Mutating a nanobody against a NosL family protein

The target is a NosL family protein from a Syntrophobacteraceae bacterium.

Target sequence: MRPAETRERKEGMTRALLCTGLTIWLLLQSLTSSAQMQDDIKRQPTCLYCGMDRKNFAHSRMLVHHKDGKLVGVCSIFCAAKEYIRNLDDVPSSIRVADYNSKKLINAITSYWVMGGSKSGVMTNRAKWAFEKKKDAIDFIHAYGGEIMDFNSVMKASYEDVYDDMRVLKQLRLEHSRVLHDDSSRDSRKIARTKRLHFP

Starting nanobody, numbered sequentially along its chain: QVQLVEYGGGSVQAGGYLRLSCVASGSSIIFYNMGWYRQAPGKERELVASITVTRYTNYADSVKGRFTISRDNAKNTVYLQMNSLKPEDTAVYYCAAFSYSGGGTSYWGQGTQVTVSS

Computed backbone of the complex, before any changes:
């Protein structure tokens, strides 16, 4: 057995084993990521704040971790902002968001966010999507438009969207109250006129 | 607590159209995000379209551009206009209401059958 052939065959076999091991490791990571995605949706199938299905909004869904171990599943950053507003004194221990493309839960704070573009938002006109890789965010922008932003900027925009939504909701509820009041006042005047006719 | 009843289902040939109505009673729909879901035999129920109290809409990719969801708060009714129907749209269609203030509580209608023949 010649030393050069033995070394070459040993090195080729080592490289083949490393490539095979890496391939198996990558396949295992894919299976793990898929199982993780299904687990959070199975545990919390609907958004806590709006009731929308987290499976159908898997591309935007978020998971808010609190220090006491509580998990809050939401459909999008719009409803994550509501969770933050409700818990101003309790900063979450972590917050995860689906990568728009893979739907794998990733760190929301360090993600590349894209705001706007032609893809319809969730709960709001100003869509906000997260990407693990900057290249994917740039590719999205080339295809659909939008602007890269950091987490603090998209969260600020989300608070603004929540405020605008609340303004519209309050107006709708005020108009509904006015209709009920007008109907009640009409009925009260009708009753009062009838009673006056029956009395001296 | 809201009760939902779907109307407008039926049979139609491919390329046709249908308009579904979801009439609510017991509460005003101004308190609910509304949605249309469908379930074909042997398949899981899936979202077709949703509309928020502030009228933001979302559509499943398979119906985008063909279906339109709308709400008429005065009539306490939500609509699904279905154009360019395909055999793949054949399913039982359900109206759903999602109460934010009720802790994520959802209300569902009994469903209406839509059948699209080729």
């Amino acid at each position: 057995m010649r030393p050069a052939e033995t070394r070459e065959r040993k090195e080729g076999m080592t490289r083949a084993l490393l490539c095979t091991g890496l391939t198996i490791w990558l396949l295992l990571q894919s299976l793990t990521s898929s199982a993780q995605m299904q687990d959070d949706i199975k545990r919390q199938p609907t958004c806590l704040y709006c009731g929308m299905d987290r499976k159908n909004f898997a591309h935007s869904r978020m998971l808010v971790h609190h220090k006491d171990g509580k998990l809050v599943g939401v459909c999008s950053i719009f409803c994550a902002a509501k969770e933050y507003i409700r818990n101003l004194d309790d900063v979450p221990s972590s917050i995860r968001v689906a990568d728009y493309n893979s739907k794998k839960l990733i760190n929301a704070i360090t993600s590349y966010w894209v705001m706007g573009g032609s893809k319809s938002g969730v709960m709001t006109n100003r869509a906000k999507w997260a990407f693990e890789k900057k290249k994917d965010a740039i590719d999205f922008i080339h295809a659909y438009g939008g602007e890269i932003m950091d987490f603090n900027s998209v969260m600020k925009a989300s608070y603004e969207d929540v405020y605008d939504d609340m303004r519209v909701l309050k107006q709708l509820r005020l108009e509904h109250s006015r209709v009920l009041h007008d109907d009640s006042s009409r009925d009260s005047r009708k009753i009062a006129r009838t009673k006056r006719l029956h009395f001296p | 607590q809201v009760q939902l009843v779907e109307y407008g289902g039926g049979s139609v040939q491919a390329g046709g159209y249908l308009r579904l109505s979801c009439v609510a009673s017991g509460s005003s729909i101004i308190f609910y995000n509304m949605g249309w879901y469908r379930q074909a035999p042997g398949k899981e129920r899936e979202l077709v379209a949703s509309i928020t109290v502030t009228r933001y809409t979302n559509y499943a990719d398979s119906v985008k551009g063909r279906f339109t969801i709308s709400r008429d708060n005065a009539k306490n009714t939500v609509y699904l206009q279905m154009n360019s129907l395909k055999p793949e749209d054949t399913a039982v269609y359900y109206c759903a209401a999602f109460s934010y203030s009720g802790g994520g509580t959802s209300y569902w209608g009994q469903g209406t059958q839509v059948t699209v023949s080729s």

All structures and effects on binding here are computed predictions, not measurements.

Design 1. For this binder, Y56→H in CDR2 together with Y100→N in CDR3 is predicted to help binding. H56 keeps the tyrosine's contacts with target M123 and T124, and its ring now hydrogen-bonds to target N125. Position 100 remains peripheral, while binder I30 loses contact with target R173. The new hydrogen bond is a plausible cause, but neither mutation is tested alone. The pair becomes the incumbent.

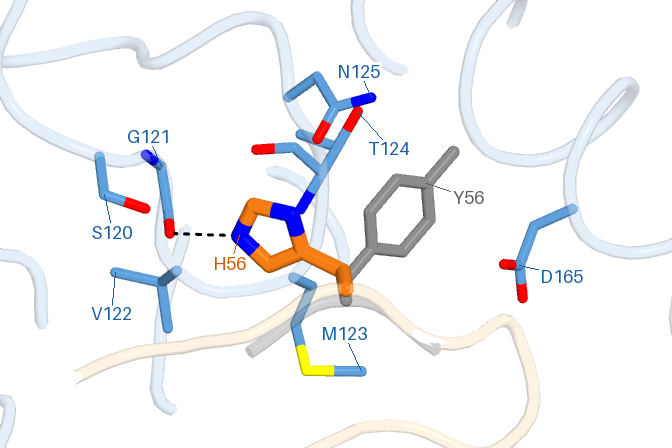
Y56→H near target M123, T124 and N125, with the old side chain gray, the new one orange and target residues blue. These views use one predicted model apiece and draw its polar contacts as dashes; some don't hold up in repeat predictions, and the text doesn't count them.

Design 2. The binder is altered by S28→H in CDR1, and its modelled grip stays about as it was. Serine only grazes target H176, whereas histidine rests against it. The added contact seems to be worth little, and S28 stays.

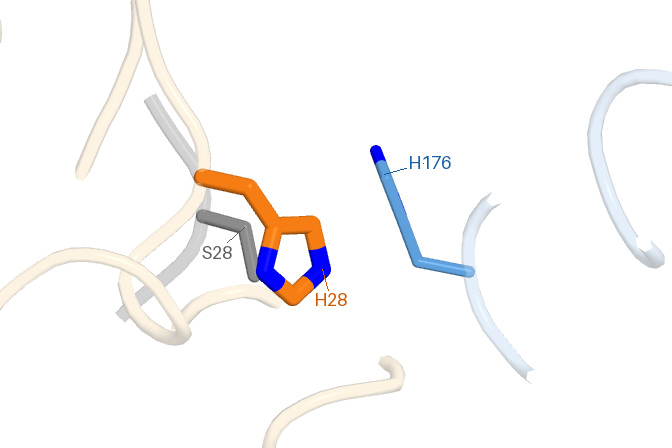
S28→H beside target H176.

Design 3. F98→L and S101→N, both in CDR3, leave predicted binding essentially as is. Leucine covers target G51 and M52 as phenylalanine does, suggesting that an aromatic ring is dispensable here. N101 merely brushes target L48 and Y49. Backbone hydrogen bonds rearrange: binder G102 replaces G103 as the partner of target L48, and binder S99 bonds to target G51. Neither mutation is kept.

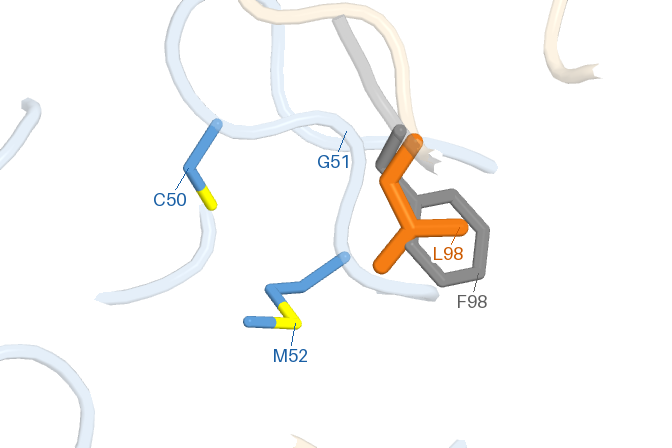
F98→L beside target C50, G51 and M52.

Design 4. The S50→H variant, mutated in CDR2, loses predicted affinity. Serine sits lightly by target M52 and F57. Histidine presses against M52, but binder F98 loses its own contact with that methionine. The larger side chain probably crowds a space that is already well used, and S50 stays.

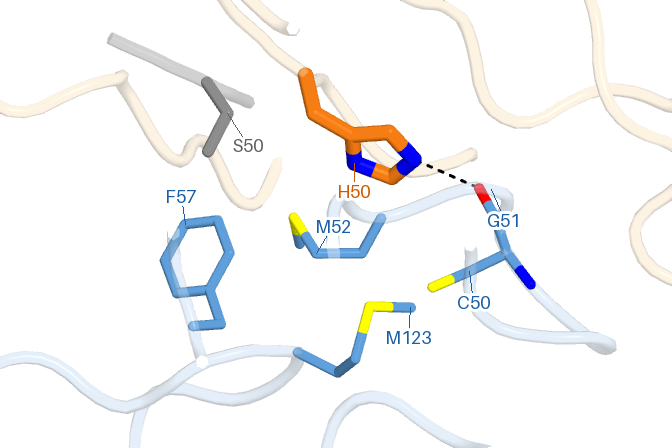
S50→H near target M52, F57 and M123.

Design 5. With G104→Q in CDR3, computed binding comes out about equal to the incumbent's. Glycine hydrogen-bonds to target T46 through its backbone, while glutamine bonds to both the backbone and side chain of T46. Polar groups give up bonds to water when they pair, which may explain the lack of gain. G104 stays.

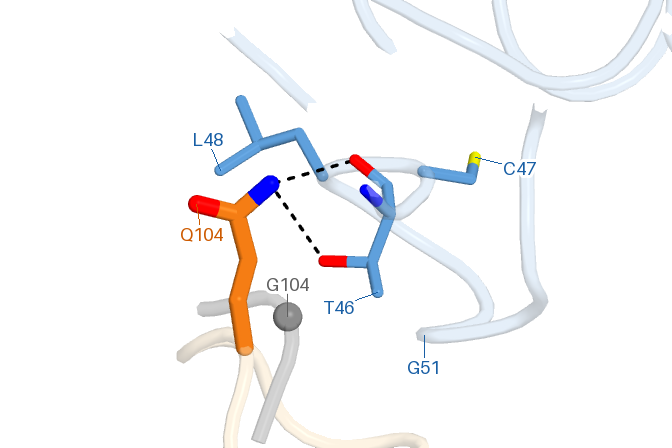
G104→Q beside target T46 and L48.

Design 6. For this binder, S28→T with N33→F, both in CDR1, is expected to hinder binding. T28 settles against target H176, and binder I30 and F31 reach target L172. F33 lies against target C50 and M123, but it cannot make the asparagine's hydrogen bond to the C50 backbone, and binder T52 loses contact with M123. Since position 28 tolerates histidine, N33→F is the likelier culprit, though it is not isolated. The incumbent stands.

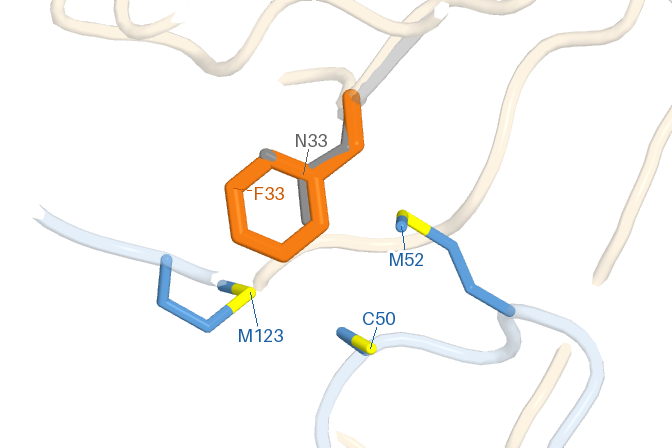
N33→F near target C50, M52 and M123.

Design 7. The binder is altered by S50→W and H56→D in CDR2, and its predicted grip loosens greatly. Tryptophan covers target G51 and M52, and binder F98 again loses M52, consistent with crowding at position 50. D56 only skims target M123, T124 and N125, giving up the histidine's close fit and hydrogen bond. Either mutation could do harm, and both are dropped.

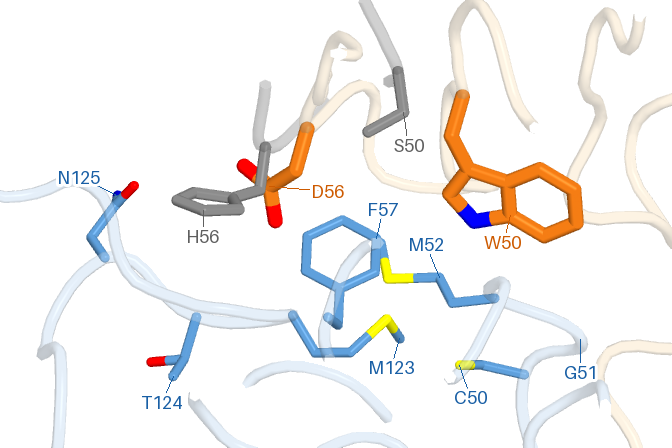
H56→D and S50→W among target G51, M52, M123, T124 and N125.

Design 8. N58→Y in CDR2 with S101→R in CDR3 strengthens modelled binding to the target. N58 touches target F57 and hydrogen-bonds to the backbone of target G121. Tyrosine gives up that bond but spreads across target F57, H59, S120 and V122. Nearby, the backbone of binder Y59 bonds to target S120, and binder L47 meets target M52, although the bond from binder G103 to target L48 disappears. S101 grazes target Y49 and R101 finds no lasting partner, so the broad ring at 58 is the more plausible contributor. Both mutations enter the incumbent.

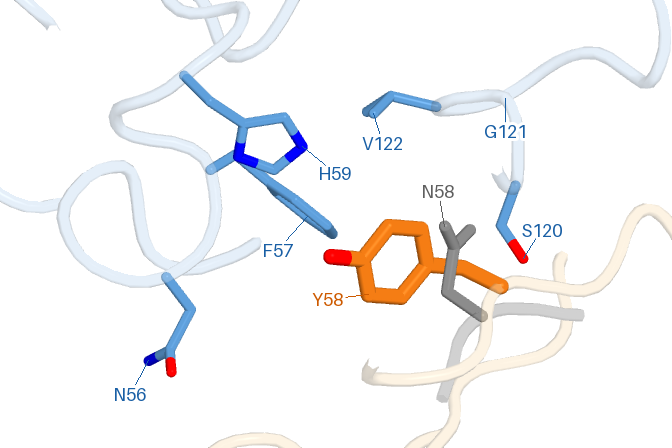
N58→Y near target F57, H59, S120 and V122.

Design 9. The variant with T54→S and Y58→L, both in CDR2, loses a great deal of predicted affinity. Serine preserves the hydrogen bond to target D165 and still touches target V168, but without threonine's methyl group it no longer reaches target L169. Leucine keeps target F57 and V122 while losing H59 and S120. The bond from binder Y59 to S120 also goes, as does binder S50's contact with target M52. Two patches shrink at once, so the blame cannot be divided. The incumbent stays.

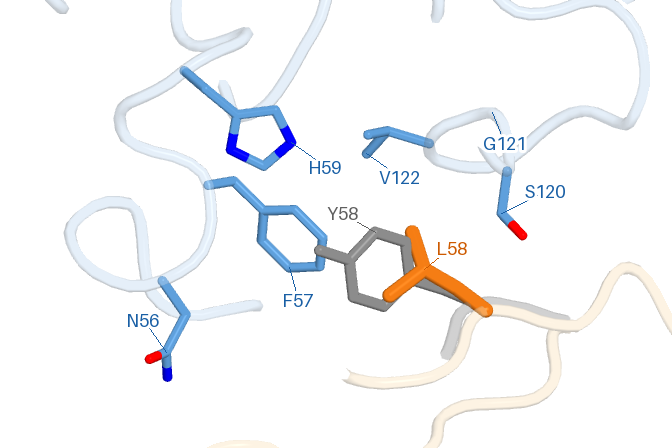
Y58→L near target F57, H59, S120 and V122.

Design 10. With N33→R in CDR1 and T54→Q in CDR2, computed binding comes out far weaker than for the incumbent. N33 bonds to the backbone of target C50, and T54 to target D165. Longer side chains may not fit these sites, but the mutant cannot be placed reliably on the target, so there are no new contacts to test that idea. Both are discarded.

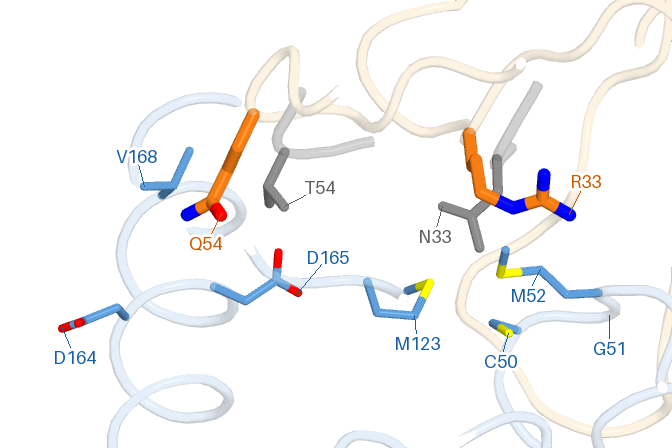
T54→Q and N33→R, with target C50, M123, D165 and V168.

Design 11. For this binder, G104→V in CDR3 is predicted to be binding-neutral. In the current incumbent, glycine only skirts target T46 and G51, and valine holds no consistent contact. Binder N100 gains contact with target Y49, including a hydrogen bond to its backbone, while binder L47 loses a backbone bond to target N56. Position 104 appears permissive, and glycine is retained.

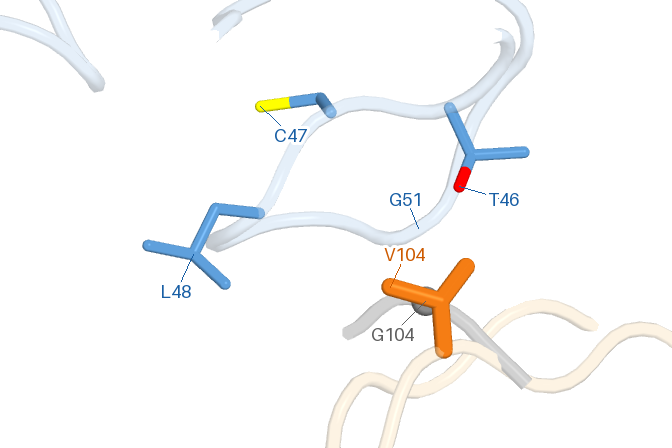
G104→V near target T46, L48 and G51.

Design 12. The binder is altered by T57→N in CDR2 and N100→M in CDR3, and its expected grip is much the same. Old and new side chains alike make only glancing contact, with target G121 and N125 at position 57 and with target Y49 at position 100. Little changes at the interface, and neither mutation is adopted.

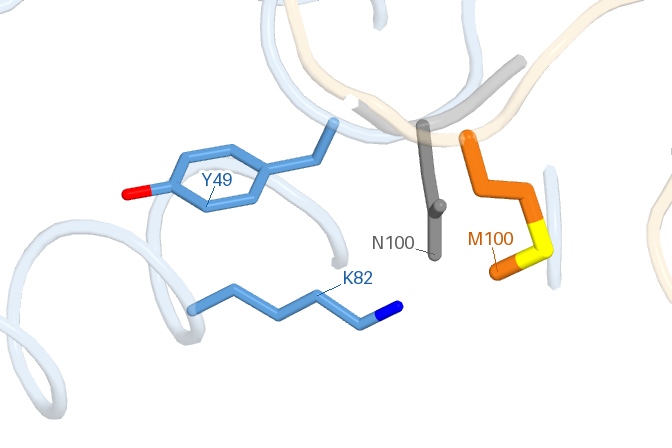
N100→M near target Y49 and K82.

Design 13. N100→Y and G102→P in CDR3 leave computed binding roughly unchanged. Where N100 brushes target Y49, the restored tyrosine lies against target L169 and R173 and hydrogen-bonds to the arginine. Proline meets target L48 and Y49, whereas glycine has no regular partner. These extra contacts do not explain the flat outcome, and the incumbent stands.

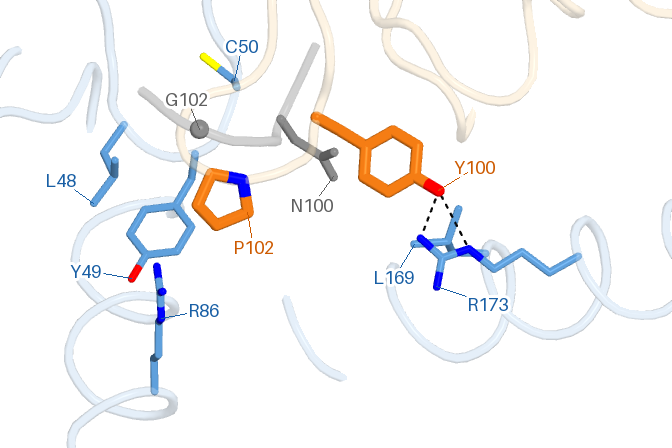
N100→Y and G102→P near target L48, Y49, L169 and R173.

Design 14. The F98→K variant, mutated in CDR3, gains predicted affinity. Lysine's hydrocarbon stem keeps the phenylalanine's contacts with target G51 and M52, while its charged tip adds a salt bridge to target D53. Binder N100 also settles against target Y49. Binder L47 and S50 lose contact with M52, and L47 loses its backbone bond to target N56, but the charge pairing apparently outweighs this. K98 joins the incumbent.

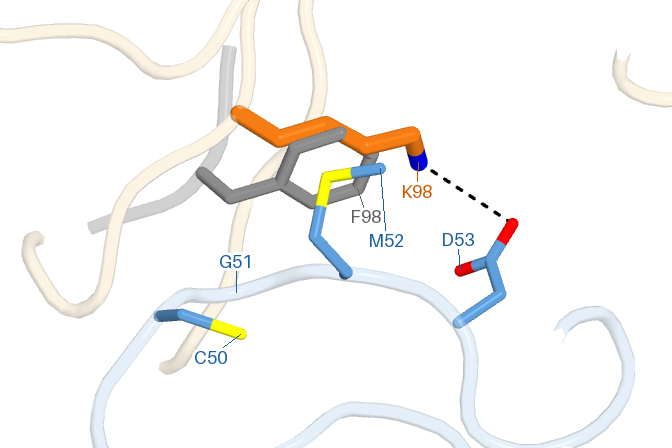
F98→K beside target G51, M52 and D53.

Design 15. With K98→R in CDR3, modelled binding comes out weaker than for the incumbent. Arginine retains the contacts with target G51 and M52 and the salt bridge to D53, and even adds a hydrogen bond to the G51 backbone. The contacts do not account for the loss, but positive charge alone is evidently not enough. K98 stays.

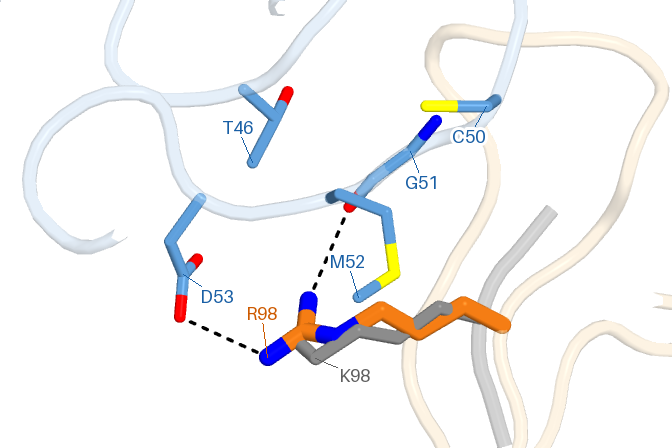
K98→R beside target G51, M52 and D53.

Design 16. For this binder, T54→L in CDR2 with N100→I in CDR3 is predicted to hinder binding severely. Leucine still touches target D165 and V168, but loses L169 and has no hydroxyl to bond with D165. Position 100 shifts from target Y49 to L169, binder R101 comes near the like-charged target R173, and binder D61 loses contact with target K119. Because position 100 accepts methionine and tyrosine in other designs, losing T54 is the main suspect. Neither mutation is kept.

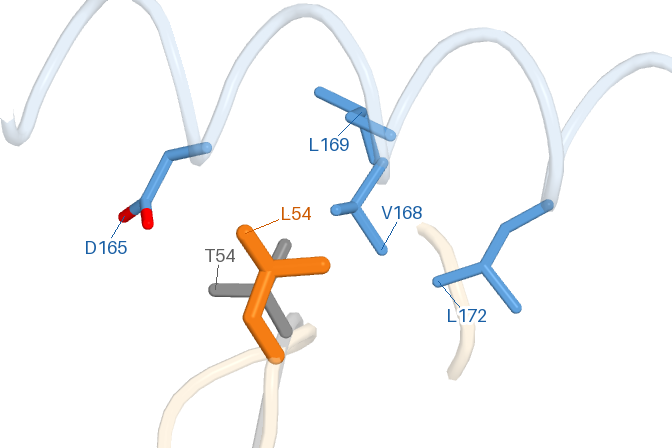
T54→L near target D165, V168 and L169.

The best design overall is design 14, which carries Y56→H, N58→Y, F98→K, Y100→N and S101→R. It is predicted to bind far better than the starting nanobody, and its modelled interface is a confident one.

Final sequence: QVQLVEYGGGSVQAGGYLRLSCVASGSSIIFYNMGWYRQAPGKERELVASITVTRHTYYADSVKGRFTISRDNAKNTVYLQMNSLKPEDTAVYYCAAKSNRGGGTSYWGQGTQVTVSS

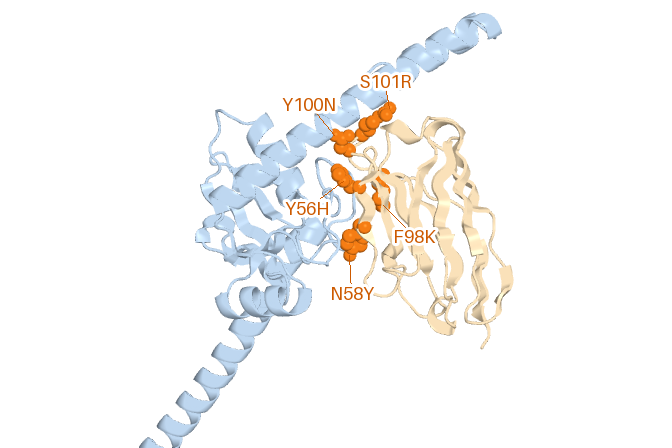
The final complex, with the target pale blue, the binder pale orange and side chains that differ from the start as orange spheres.

For this target, the predictions favor a binder whose CDR2 combines close fit with hydrogen bonding. Threonine at 54 bonds to target D165 and fits against V168 and L169. Histidine at 56 lies along target M123 to N125 and bonds to N125 and D165, while tyrosine at 58 covers target F57 and S120. In CDR3, they favor lysine at 98, spanning target G51 and M52 to pair with D53, and in CDR1, asparagine at 33 for the backbone of target C50. The framework adds salt bridges from binder E44 to target K55 and from binder D61 to target K119, and binder L47 rests against target N56 and F57.

The predictions disfavor bulk at binder position 50 and arginine in place of K98. Replacing N33 or T54, or putting aspartate at 56 or leucine at 58, also looks risky, although those mutations appear only in pairs. Binder positions 28, 57, 100 to 102 and 104 seem more forgiving, but added contacts there bring no clear predicted gain.